This site on antibiotic biosynthesis monooxygenase from Chloroflexota asks a binder to handle two kinds of chemistry at once. One helical stretch mixes acidic and basic side chains, whose charges need partners if they are to leave water. Beside it, helices, a loop and a strand present aromatic rings and small hydrophobic groups interspersed with polar ones.

The target sequence is: MVIAVGSRTVSPGRETEWEALWVQMVELARAQPGFRSARLLRSKEHNGKYTVLSEWESERAWDRYYALPAMQELTRRSFALFTAAPVQEWHVVVSDVRADS

The starting binder, an antibody Fv, is: VH: EVQLQESGPSLVKPSQTLSLTCSVTGDDIEYNFWSWIRKFPGNKLEYMGYIYGEGYTKYHPSLKSRISITRDTSKNQHYLQLSSVTTEDTATYYCANWLLQYWGEGTLVTVSA VL: DIVLTQSPATLSVTPGDSVSLSCRASQSVSDNLHWYQQKSHESPRLLIKYTDELESGIPSRFSGSGSGTDFTLSINSVETEDFGMYFCQQKDSFPRTFGGGTKLEIK

Predicted starting complex, target first:
């Protein structure tokens, strides 16, 4: 189980475009073997700053997803919306505690 | 088809800065991760670091005070600089993609007085 | 840093023999272990990715297996073009690391 964590800084006024592209990216991810979940976070502290969280069974699964031609095209389109280089890191889950249902 | 080619001086004096260029064809360097690797005499390979997108970099901890990876997207090139070199930096230097599927031909850099 | 220990250091075989090369990691690397071939005066060539996935264009006589800390590259019926160096590489933890290599040579 790995968590892919990405930081994106979006050009002012282009947040809706980014959020729409992310919906397309996650729809593609949902079809991939090993996909578990995803969240797009918008910072309350820094305008235009987003965190992308996605949960995968393995880094292999994420690498396959990122290499898809459709994902490469979505990535290319999204870079036009950013004011800073995206940051990308992979984390292992050390502790996972959920509230009682 | 992605192709990579290293270029730069083959001889560098100790204490100087080693500077290499990786020219990429068949892909835009702006949208992916690009790696530098070196192979020492005796067949030891070391992953030096990478650059992603507009300039996010990550470096081998032992090199972090001396290494810089940069890029010029208009030339579709990325660059390795390694400062304060010693004879222990003599190696064949390669550039490669993220998954290390596509490698350049490699360039031997000798550090010698 | 994760240390990858390859054994044997040298393996001498006759073409047609089947061989196994070992790579042992100092801690779990999950399935994120990859195998490369490097012949004299050539760049490394990816053979196997993620433990057992054969790279496109690589002959089916190559295969990989293992998990966690113990990994094996197998060559079924070695051919003359297979002689050279073999390296394992992990991408589970930064920095990425390579094994010291196994030299496959003609007996």
């Amino acid at each position: 189980m790995v968590i892919a964590v990405g930081s994106r800084t979006v050009s002012p006024g282009r947040e809706t475009e980014w959020e729409a592209l992310w919906v397309q990216m996650v729809e593609l991810a949902r079809a991939q073997p090993g996909f578990r979940s995803a969240r797009l976070l918008r910072s309350k502290e820094h305008n235009g700053k987003y965190t992308v969280l996605s949960e995968w069974e393995s880094e292999r699964a994420w690498d396959r997803y990122y290499a898809l031609p459709a994902m490469q095209e979505l990535t290319r389109r999204s870079f036009a919306l950013f004011t800073a280089a995206p940051v990308q890191e992979w984390h292992v889950v050390v502790s996972d505690v959920r509230a009682d249902s | 088809e992605v192709q990579l080619q290293e270029s730069g001086p083959s001889l560098v004096k100790p204490s100087q800065t080693l500077s290499l260029t990786c020219s990429v064809t068949g892909d835009d360097i702006e949208y992916n991760f690009w790696s530098w690797i070196r192979k020492f005499p005796g067949n030891k390979l070391e992953y030096m670091g990478y650059i992603y997108g507009e300039g996010y970099t990550k470096y081998h901890p032992s090199l972090k005070s001396r290494i810089s990876i940069t890029r010029d997207t208009s030339k579709n090139q990325h660059y390795l600089q390694l400062s304060s070199v010693t004879t222990e930096d003599t190696a064949t230097y390669y550039c490669a993609n993220w998954l290390l599927q596509y490698w350049g031909e490699g360039t031997l850099v000798t550090v010698s007085a | 840093d994760i240390v990858l220990t390859q054994s044997p250091a040298t393996l001498s075989v006759t073409p047609g023999d089947s061989v196994s090369l070992s790579c042992r990691a100092s801690q779990s690397v999950s399935d994120n272990l990859h195998w490369y071939q490097q012949k004299s005066h050539e760049s490394p060539r990816l053979l196997i990715k993620y433990t057992d996935e054969l790279e496109s264009g690589i002959p089916s006589r190559f295969s990989g297996s293992g998990s966690g800390t113990d990994f094996t590259l197998s060559i079924n019926s070695v051919e003359t073009e297979d002689f050279g160096m073999y390296f394992c590489q992990q991408k589970d933890s930064f920095p990425r690391t390579f094994g010291g290599g196994t030299k496959l040579e003609i007996k």

Binder residues carry HC or LC for the heavy or light chain, and residues without a prefix belong to the target. Numbering is sequential along each chain rather than following an antibody scheme. All structures and effects on binding here are computed, not measured. Each round makes substitutions in the best design so far, the incumbent, and is compared with it.

The first round puts leucine in place of HC Asn32, and predicted affinity is higher. This CDR-H1 position trades a hydrogen bond to Gln72 for packing against Thr75. The new hydrophobic contact may explain the gain, though HC Tyr31 next door loses both its backbone hydrogen bond with Tyr66 and its contact with Phe79. The leucine design becomes the incumbent.

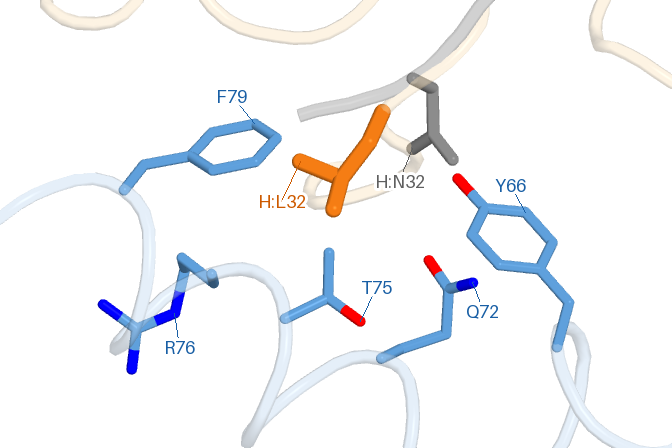
Leucine in place of HC Asn32 near Tyr66, Gln72, Thr75, Arg76 and Phe79, with the old side chain gray, the new one orange and target residues blue. Each close-up shows one of several predicted models, with close polar atoms joined by dashes; the description keeps to bonds found in a majority of the models.

With arginine in place of HC Tyr52, in CDR-H2, the design is expected to be a weaker binder. The tyrosine lies against Phe79, Pro86 and Gln88, whereas arginine only grazes Gln88. In CDR-H3, HC Trp98 also loses its contacts with Asp63 and Trp90. A flexible cation is probably a poor stand-in for a ring on this largely nonpolar patch.

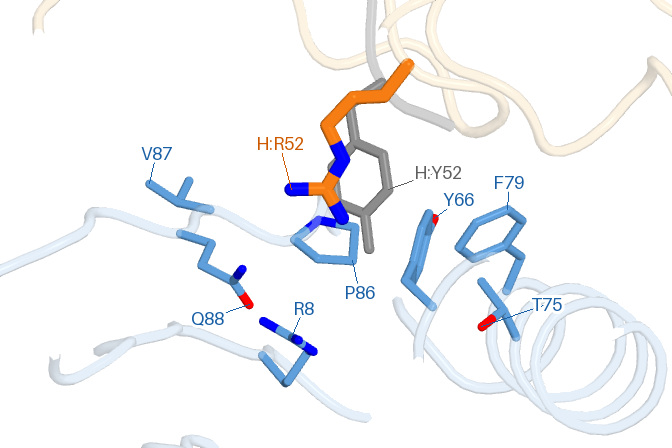
Arginine in place of HC Tyr52, with Tyr66, Phe79, Pro86 and Gln88 among the target residues shown.

Next come isoleucine in place of HC Tyr31 and asparagine in place of HC Leu32, and predicted affinity rises. Where the tyrosine only brushes Gln72, isoleucine nestles against Gln72, Thr75, Arg76 and Phe79 and restores the backbone hydrogen bond with Tyr66. HC Asn32 regains its bond to Gln72, HC Glu30 reaches Phe79, and HC Tyr52 hydrogen bonds to Tyr66. This new incumbent differs from the start only by the isoleucine, so that residue earns the gain over the start, presumably by fitting the helix face more snugly.

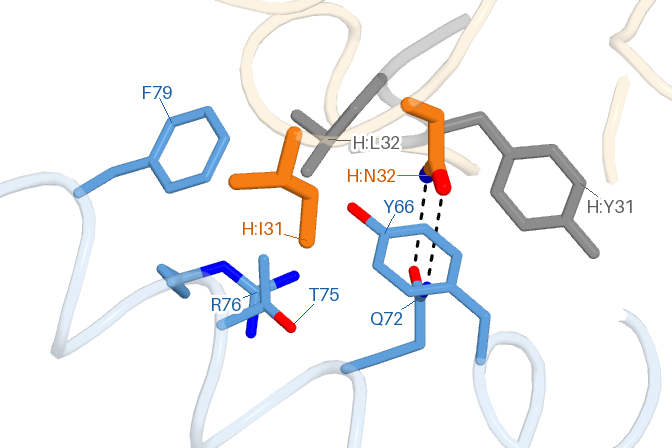
Isoleucine in place of HC Tyr31 and asparagine in place of HC Leu32 beside Tyr66, Gln72, Thr75, Arg76 and Phe79, with the old binder laid onto the new pose.

Tyrosine in place of LC Lys91 makes predicted affinity far lower. The lysine, in CDR-L3, forms salt bridges with both Glu59 and Asp63. The variant cannot be placed on the target with confidence, so its contacts are unknown, but a neutral ring could not balance those two carboxylates.

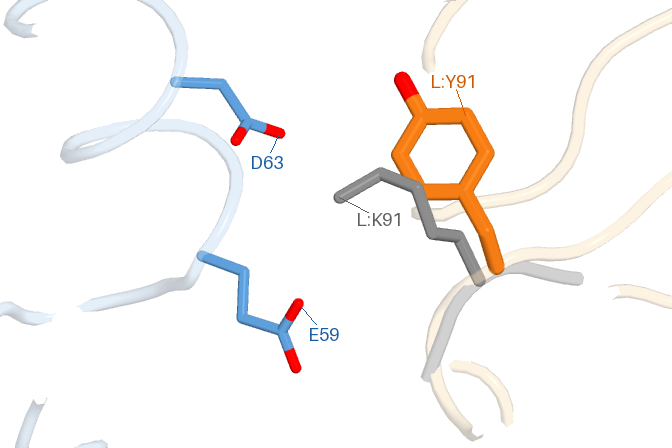
Tyrosine in place of LC Lys91, shown with Glu59 and Asp63.

Arginine in place of LC Glu53 is expected to give a weaker binder. This CDR-L2 glutamate pairs with Arg60 and Arg64. The new arginine rests against Arg60, bringing two positive charges together, and LC Asp52 loses its own salt bridge there. Attraction has apparently turned into repulsion.

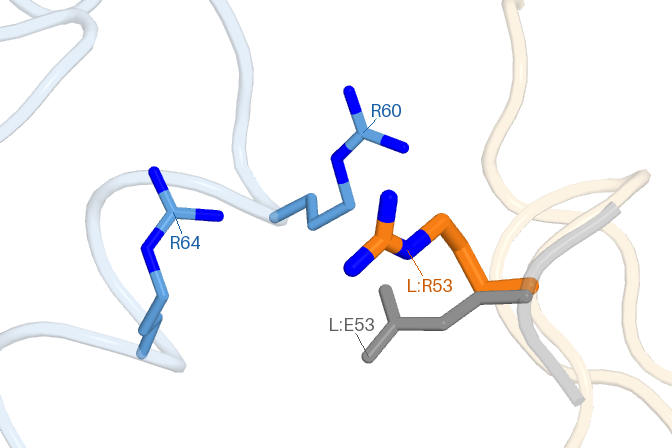
Arginine in place of LC Glu53, shown with Arg60 and Arg64.

A round with tyrosine in place of HC Phe33 gives much lower predicted affinity. The phenylalanine sits against Tyr66, Gln88 and Trp90, yet tyrosine holds no stable contact with the target. HC Glu30 and HC Ile31 also let go of Phe79. The likely reading is that this aromatic pocket has neither room nor a partner for the added hydroxyl.

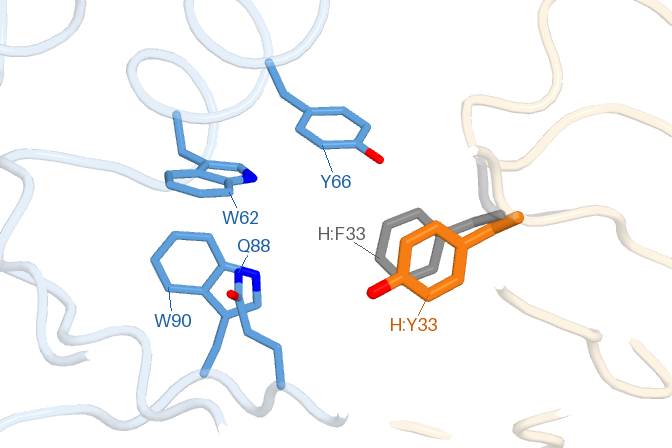
Tyrosine in place of HC Phe33, shown with Trp62, Tyr66, Gln88 and Trp90.

Threonine in place of HC Tyr56, together with arginine in place of LC Lys91, lowers predicted affinity. In CDR-H2, packing on Val87 and a hydrogen bond to Glu89 give way to a bond with the Pro86 backbone. The arginine keeps the positive charge but hardly reaches Glu59 and Asp63, while LC Asp92 comes close to the like-charged Glu59. Either substitution could be responsible.

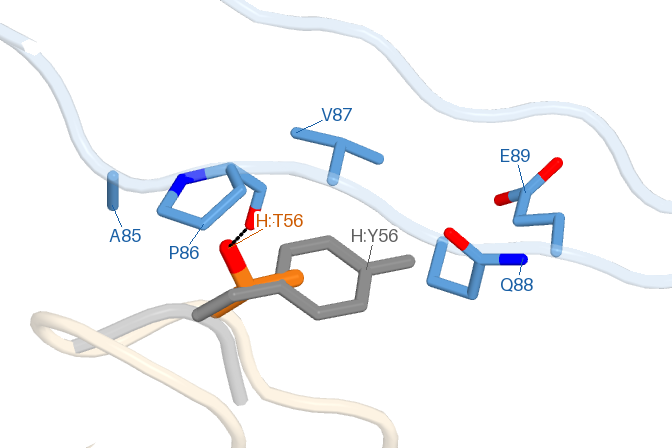
Threonine in place of HC Tyr56, beside the target stretch from Ala85 to Glu89.

With valine in place of HC Glu30 and methionine in place of HC Tyr56, predicted affinity is about the same, and the incumbent stays. Valine touches Phe79 as the glutamate does. Methionine gives up the bond to Glu89 but lies along Val87 and Gln88. Packing may substitute for that bond, although opposing effects of the two changes could also cancel.

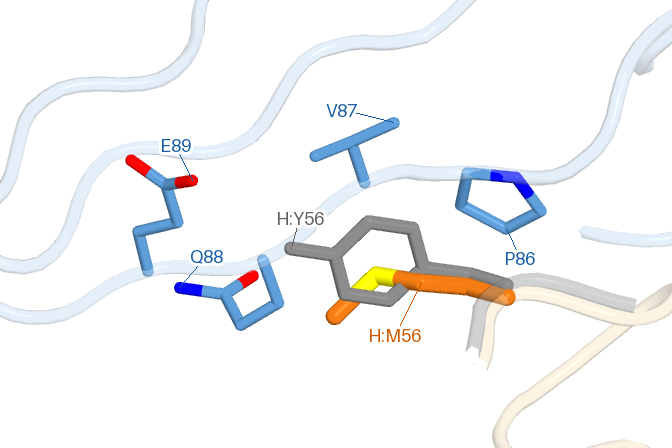
Methionine in place of HC Tyr56, beside Pro86, Val87, Gln88 and Glu89.

Isoleucine in place of HC Glu30, paired with arginine in place of LC Lys91, is expected to yield a weaker binder. The isoleucine makes only glancing contact with Phe79. Arginine again fails to reproduce the lysine's salt bridges, and LC Asp92 again approaches Glu59. The repetition suggests that this spot needs lysine's shape as well as its charge, but arginine is never tested alone.

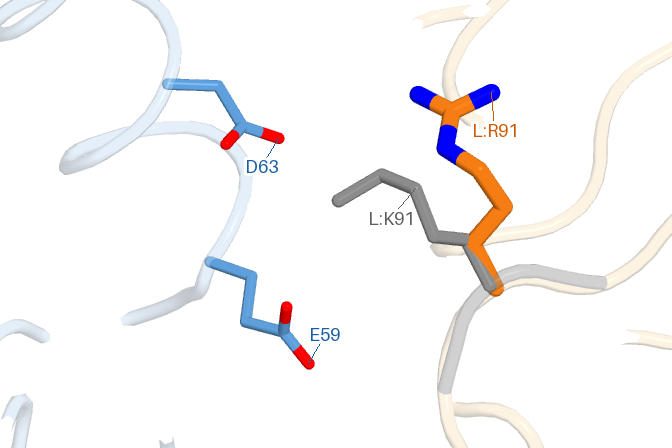
Arginine in place of LC Lys91, shown with Glu59 and Asp63.

Predicted affinity is lower with aspartate in place of HC Asn32 and histidine in place of HC Tyr56. The aspartate swaps Gln72 for a hydrogen bond to Tyr66 and packs against Tyr66, Thr75 and Phe79, while HC Ile31 loses its hold on Tyr66 and Thr75. Histidine contacts Pro86 and Val87 without bonding to Glu89. Burying a charge in CDR-H1 may be costly, though the two effects cannot be separated.

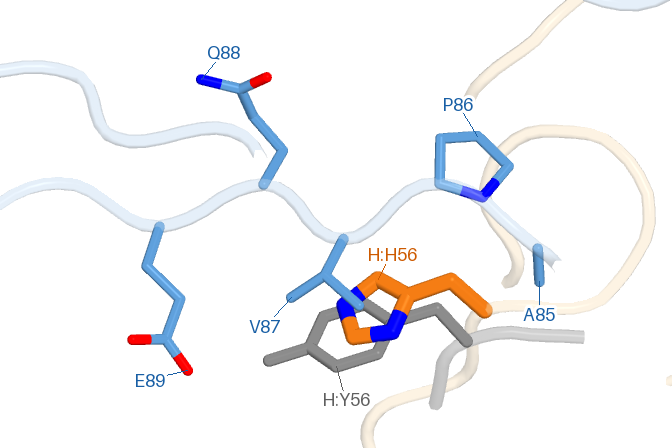
Histidine in place of HC Tyr56, beside the target stretch from Ala85 to Glu89.

Combining glutamate in place of HC Asp28 with serine in place of LC Tyr50 is expected to make a far weaker binder. The longer acid loses the salt bridge that aspartate makes with Arg76. In CDR-L2, serine keeps the packing and backbone hydrogen bond with Arg60, but not the tyrosine's packing and hydrogen bond with Asp63. Both chains lose a polar contact, and both losses may matter.

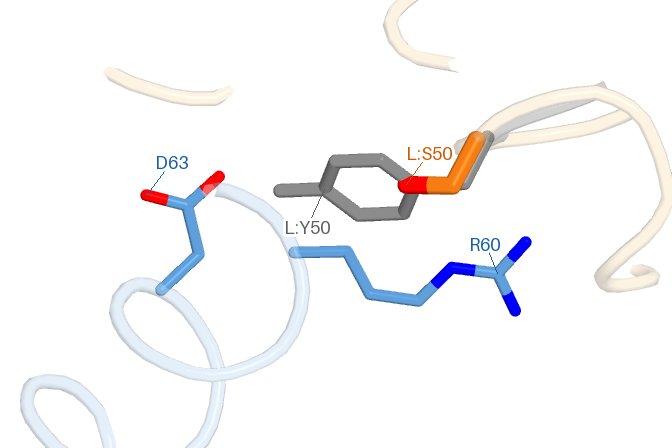
Serine in place of LC Tyr50, shown with Arg60 and Asp63.

Leucine in place of HC Gly55 and valine in place of LC Tyr50 together send predicted affinity sharply lower. No reliable model of the complex emerges. The glycine only skims Ala85, so its role may lie in shaping CDR-H2, and valine cannot supply the tyrosine's hydrogen bond to Asp63. The contacts cannot say which matters more.

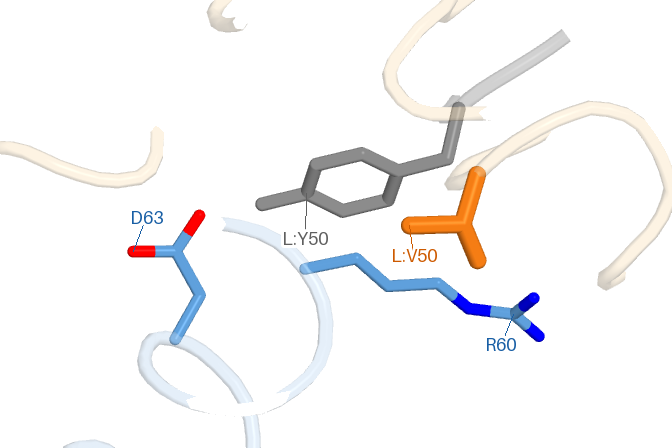
Valine in place of LC Tyr50, shown with Arg60 and Asp63.

With proline in place of HC Gly53, a much weaker binder is expected. Proline packs against Phe79, which the glycine scarcely meets, and HC Glu54 joins it there. However, HC Phe33 comes away from Gln88 and Trp90. Proline's constrained backbone probably reshapes CDR-H2, gaining peripheral contact at the expense of the aromatic pocket.

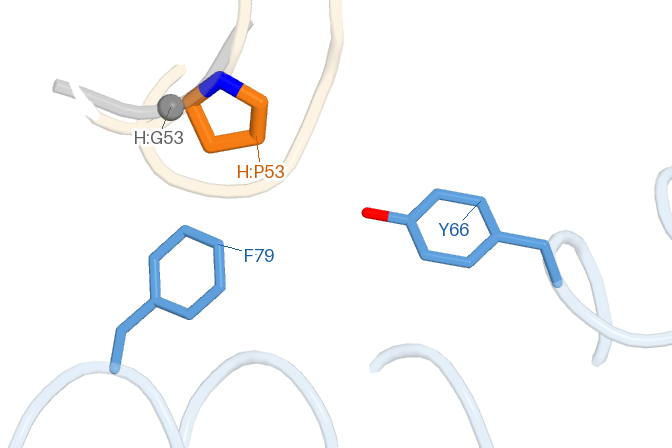
Proline in place of HC Gly53, shown with Tyr66 and Phe79.

Phenylalanine in place of LC Tyr50 leaves predicted affinity far lower. The ring still lies against Arg60 and Asp63, adds Glu59 and keeps the backbone bond with Arg60, but the hydrogen bond to Asp63 is gone. Since only the hydroxyl is removed, that bond looks important, consistent with the rounds involving serine and valine here.

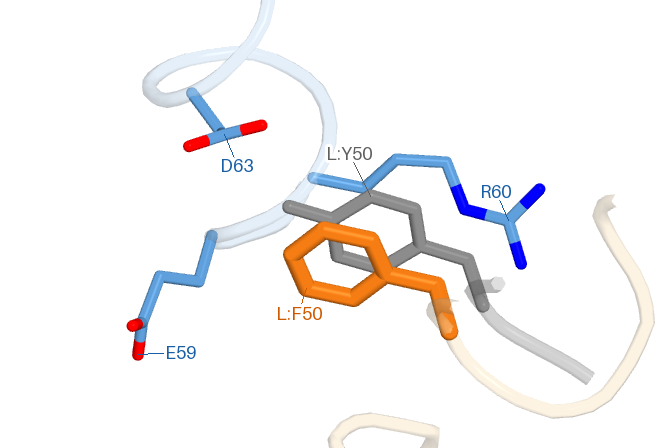
Phenylalanine in place of LC Tyr50, shown with Glu59, Arg60 and Asp63.

Alanine in place of HC Glu54 is expected to give a stronger binder, and it becomes the incumbent. Both residues pack against Ala85, and HC Glu30 loses its contact with Phe79, so the contacts do not explain the gain. Possibly it helps to remove an unpaired charge from a nonpolar edge of the site.

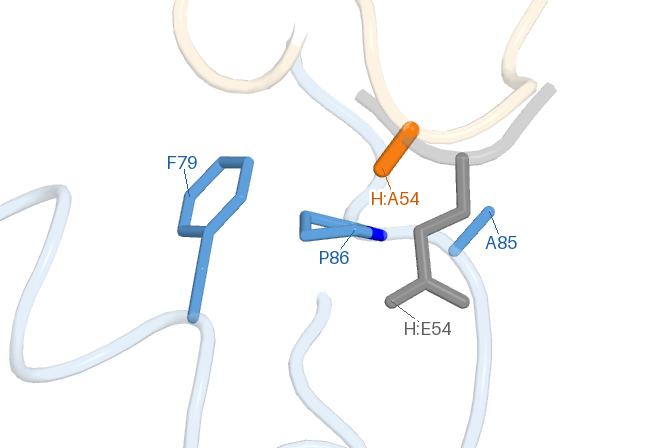
Alanine in place of HC Glu54, shown with Phe79, Ala85 and Pro86.

For methionine in place of HC Phe33, predicted affinity is far lower. In the incumbent, the ring contacts Trp62, Tyr66, Gln88 and Trp90, and methionine keeps no lasting hold on any of them. HC Trp98 also shifts from Trp90 toward Tyr66 and loses its hydrogen bond to Asp63. Taken with the tyrosine result, this suggests a pocket that selects for phenylalanine's exact shape.

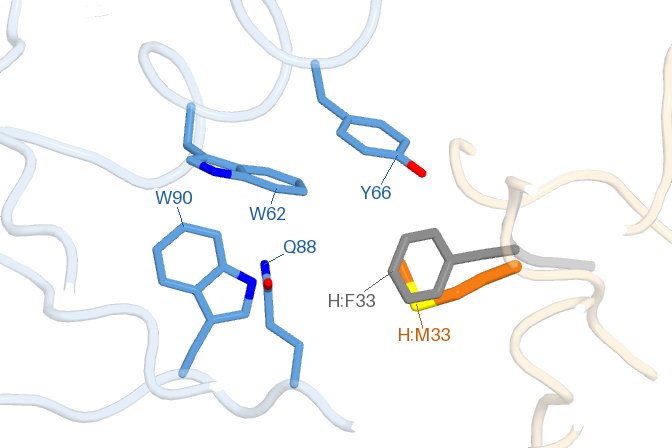
Methionine in place of HC Phe33, shown with Trp62, Tyr66, Gln88 and Trp90.

Serine in place of HC Gly53, with threonine in place of HC Tyr56, is expected to produce a weaker binder. Serine adds contacts with Phe79 and Pro86, while threonine again trades Val87 and Glu89 for the Pro86 backbone. As in the earlier threonine round, HC Tyr52 loses its hydrogen bond to Tyr66. That casts suspicion on threonine without isolating it.

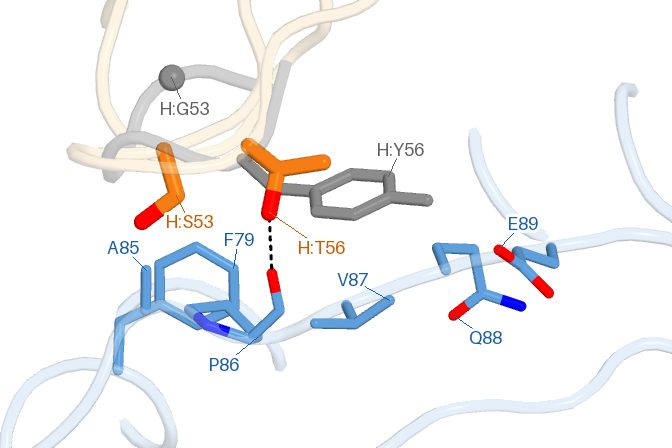
Threonine in place of HC Tyr56 and serine in place of HC Gly53, beside Phe79 and the stretch from Ala85 to Glu89.

The best design overall carries isoleucine in place of HC Tyr31 and alanine in place of HC Glu54. Its interface is modelled with confidence, and its predicted affinity is far higher than that of the start.

Its sequence is: VH: EVQLQESGPSLVKPSQTLSLTCSVTGDDIEINFWSWIRKFPGNKLEYMGYIYGAGYTKYHPSLKSRISITRDTSKNQHYLQLSSVTTEDTATYYCANWLLQYWGEGTLVTVSA VL: DIVLTQSPATLSVTPGDSVSLSCRASQSVSDNLHWYQQKSHESPRLLIKYTDELESGIPSRFSGSGSGTDFTLSINSVETEDFGMYFCQQKDSFPRTFGGGTKLEIK

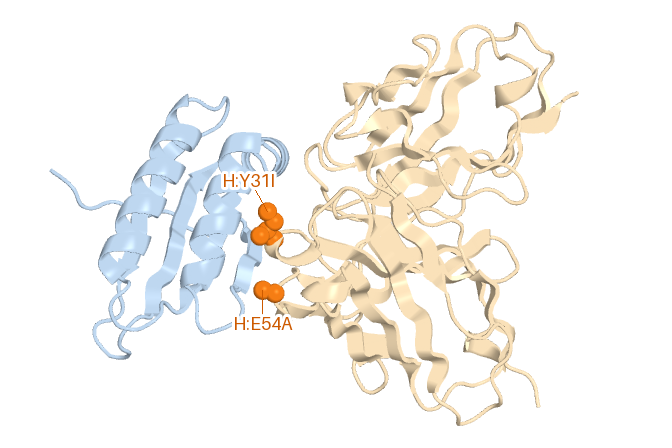
The final complex, with the target pale blue, the binder pale orange and the side chains that differ from the start as orange spheres.

On the charged helix, the predictions favor precise light-chain partners: lysine at LC 91 for Glu59 and Asp63, an acid at LC 53 for Arg60 and Arg64, and tyrosine at LC 50 with its hydroxyl on Asp63. LC Asp31 and LC Asp52 also pair with Arg60, and HC Trp98 and HC Leu99 meet Asp63, though none of these is varied.

On the more hydrophobic side, they favor phenylalanine at HC 33 among Trp62, Tyr66, Gln88 and Trp90, tyrosine at HC 52 against Phe79 and Pro86, isoleucine at HC 31 along the helix bearing Thr75, and a small neutral residue at HC 54 beside Ala85. Paired substitutions give softer support for keeping HC Asp28 opposite Arg76 and a long side chain at HC 56 over Val87.

The predictions argue against positive charge facing Arg60, proline at HC 53, and seemingly conservative swaps between phenylalanine and tyrosine at HC 33 or LC 50. Extra contact at the rim is not expected to pay if it unseats the aromatic pocket or the charge pairs.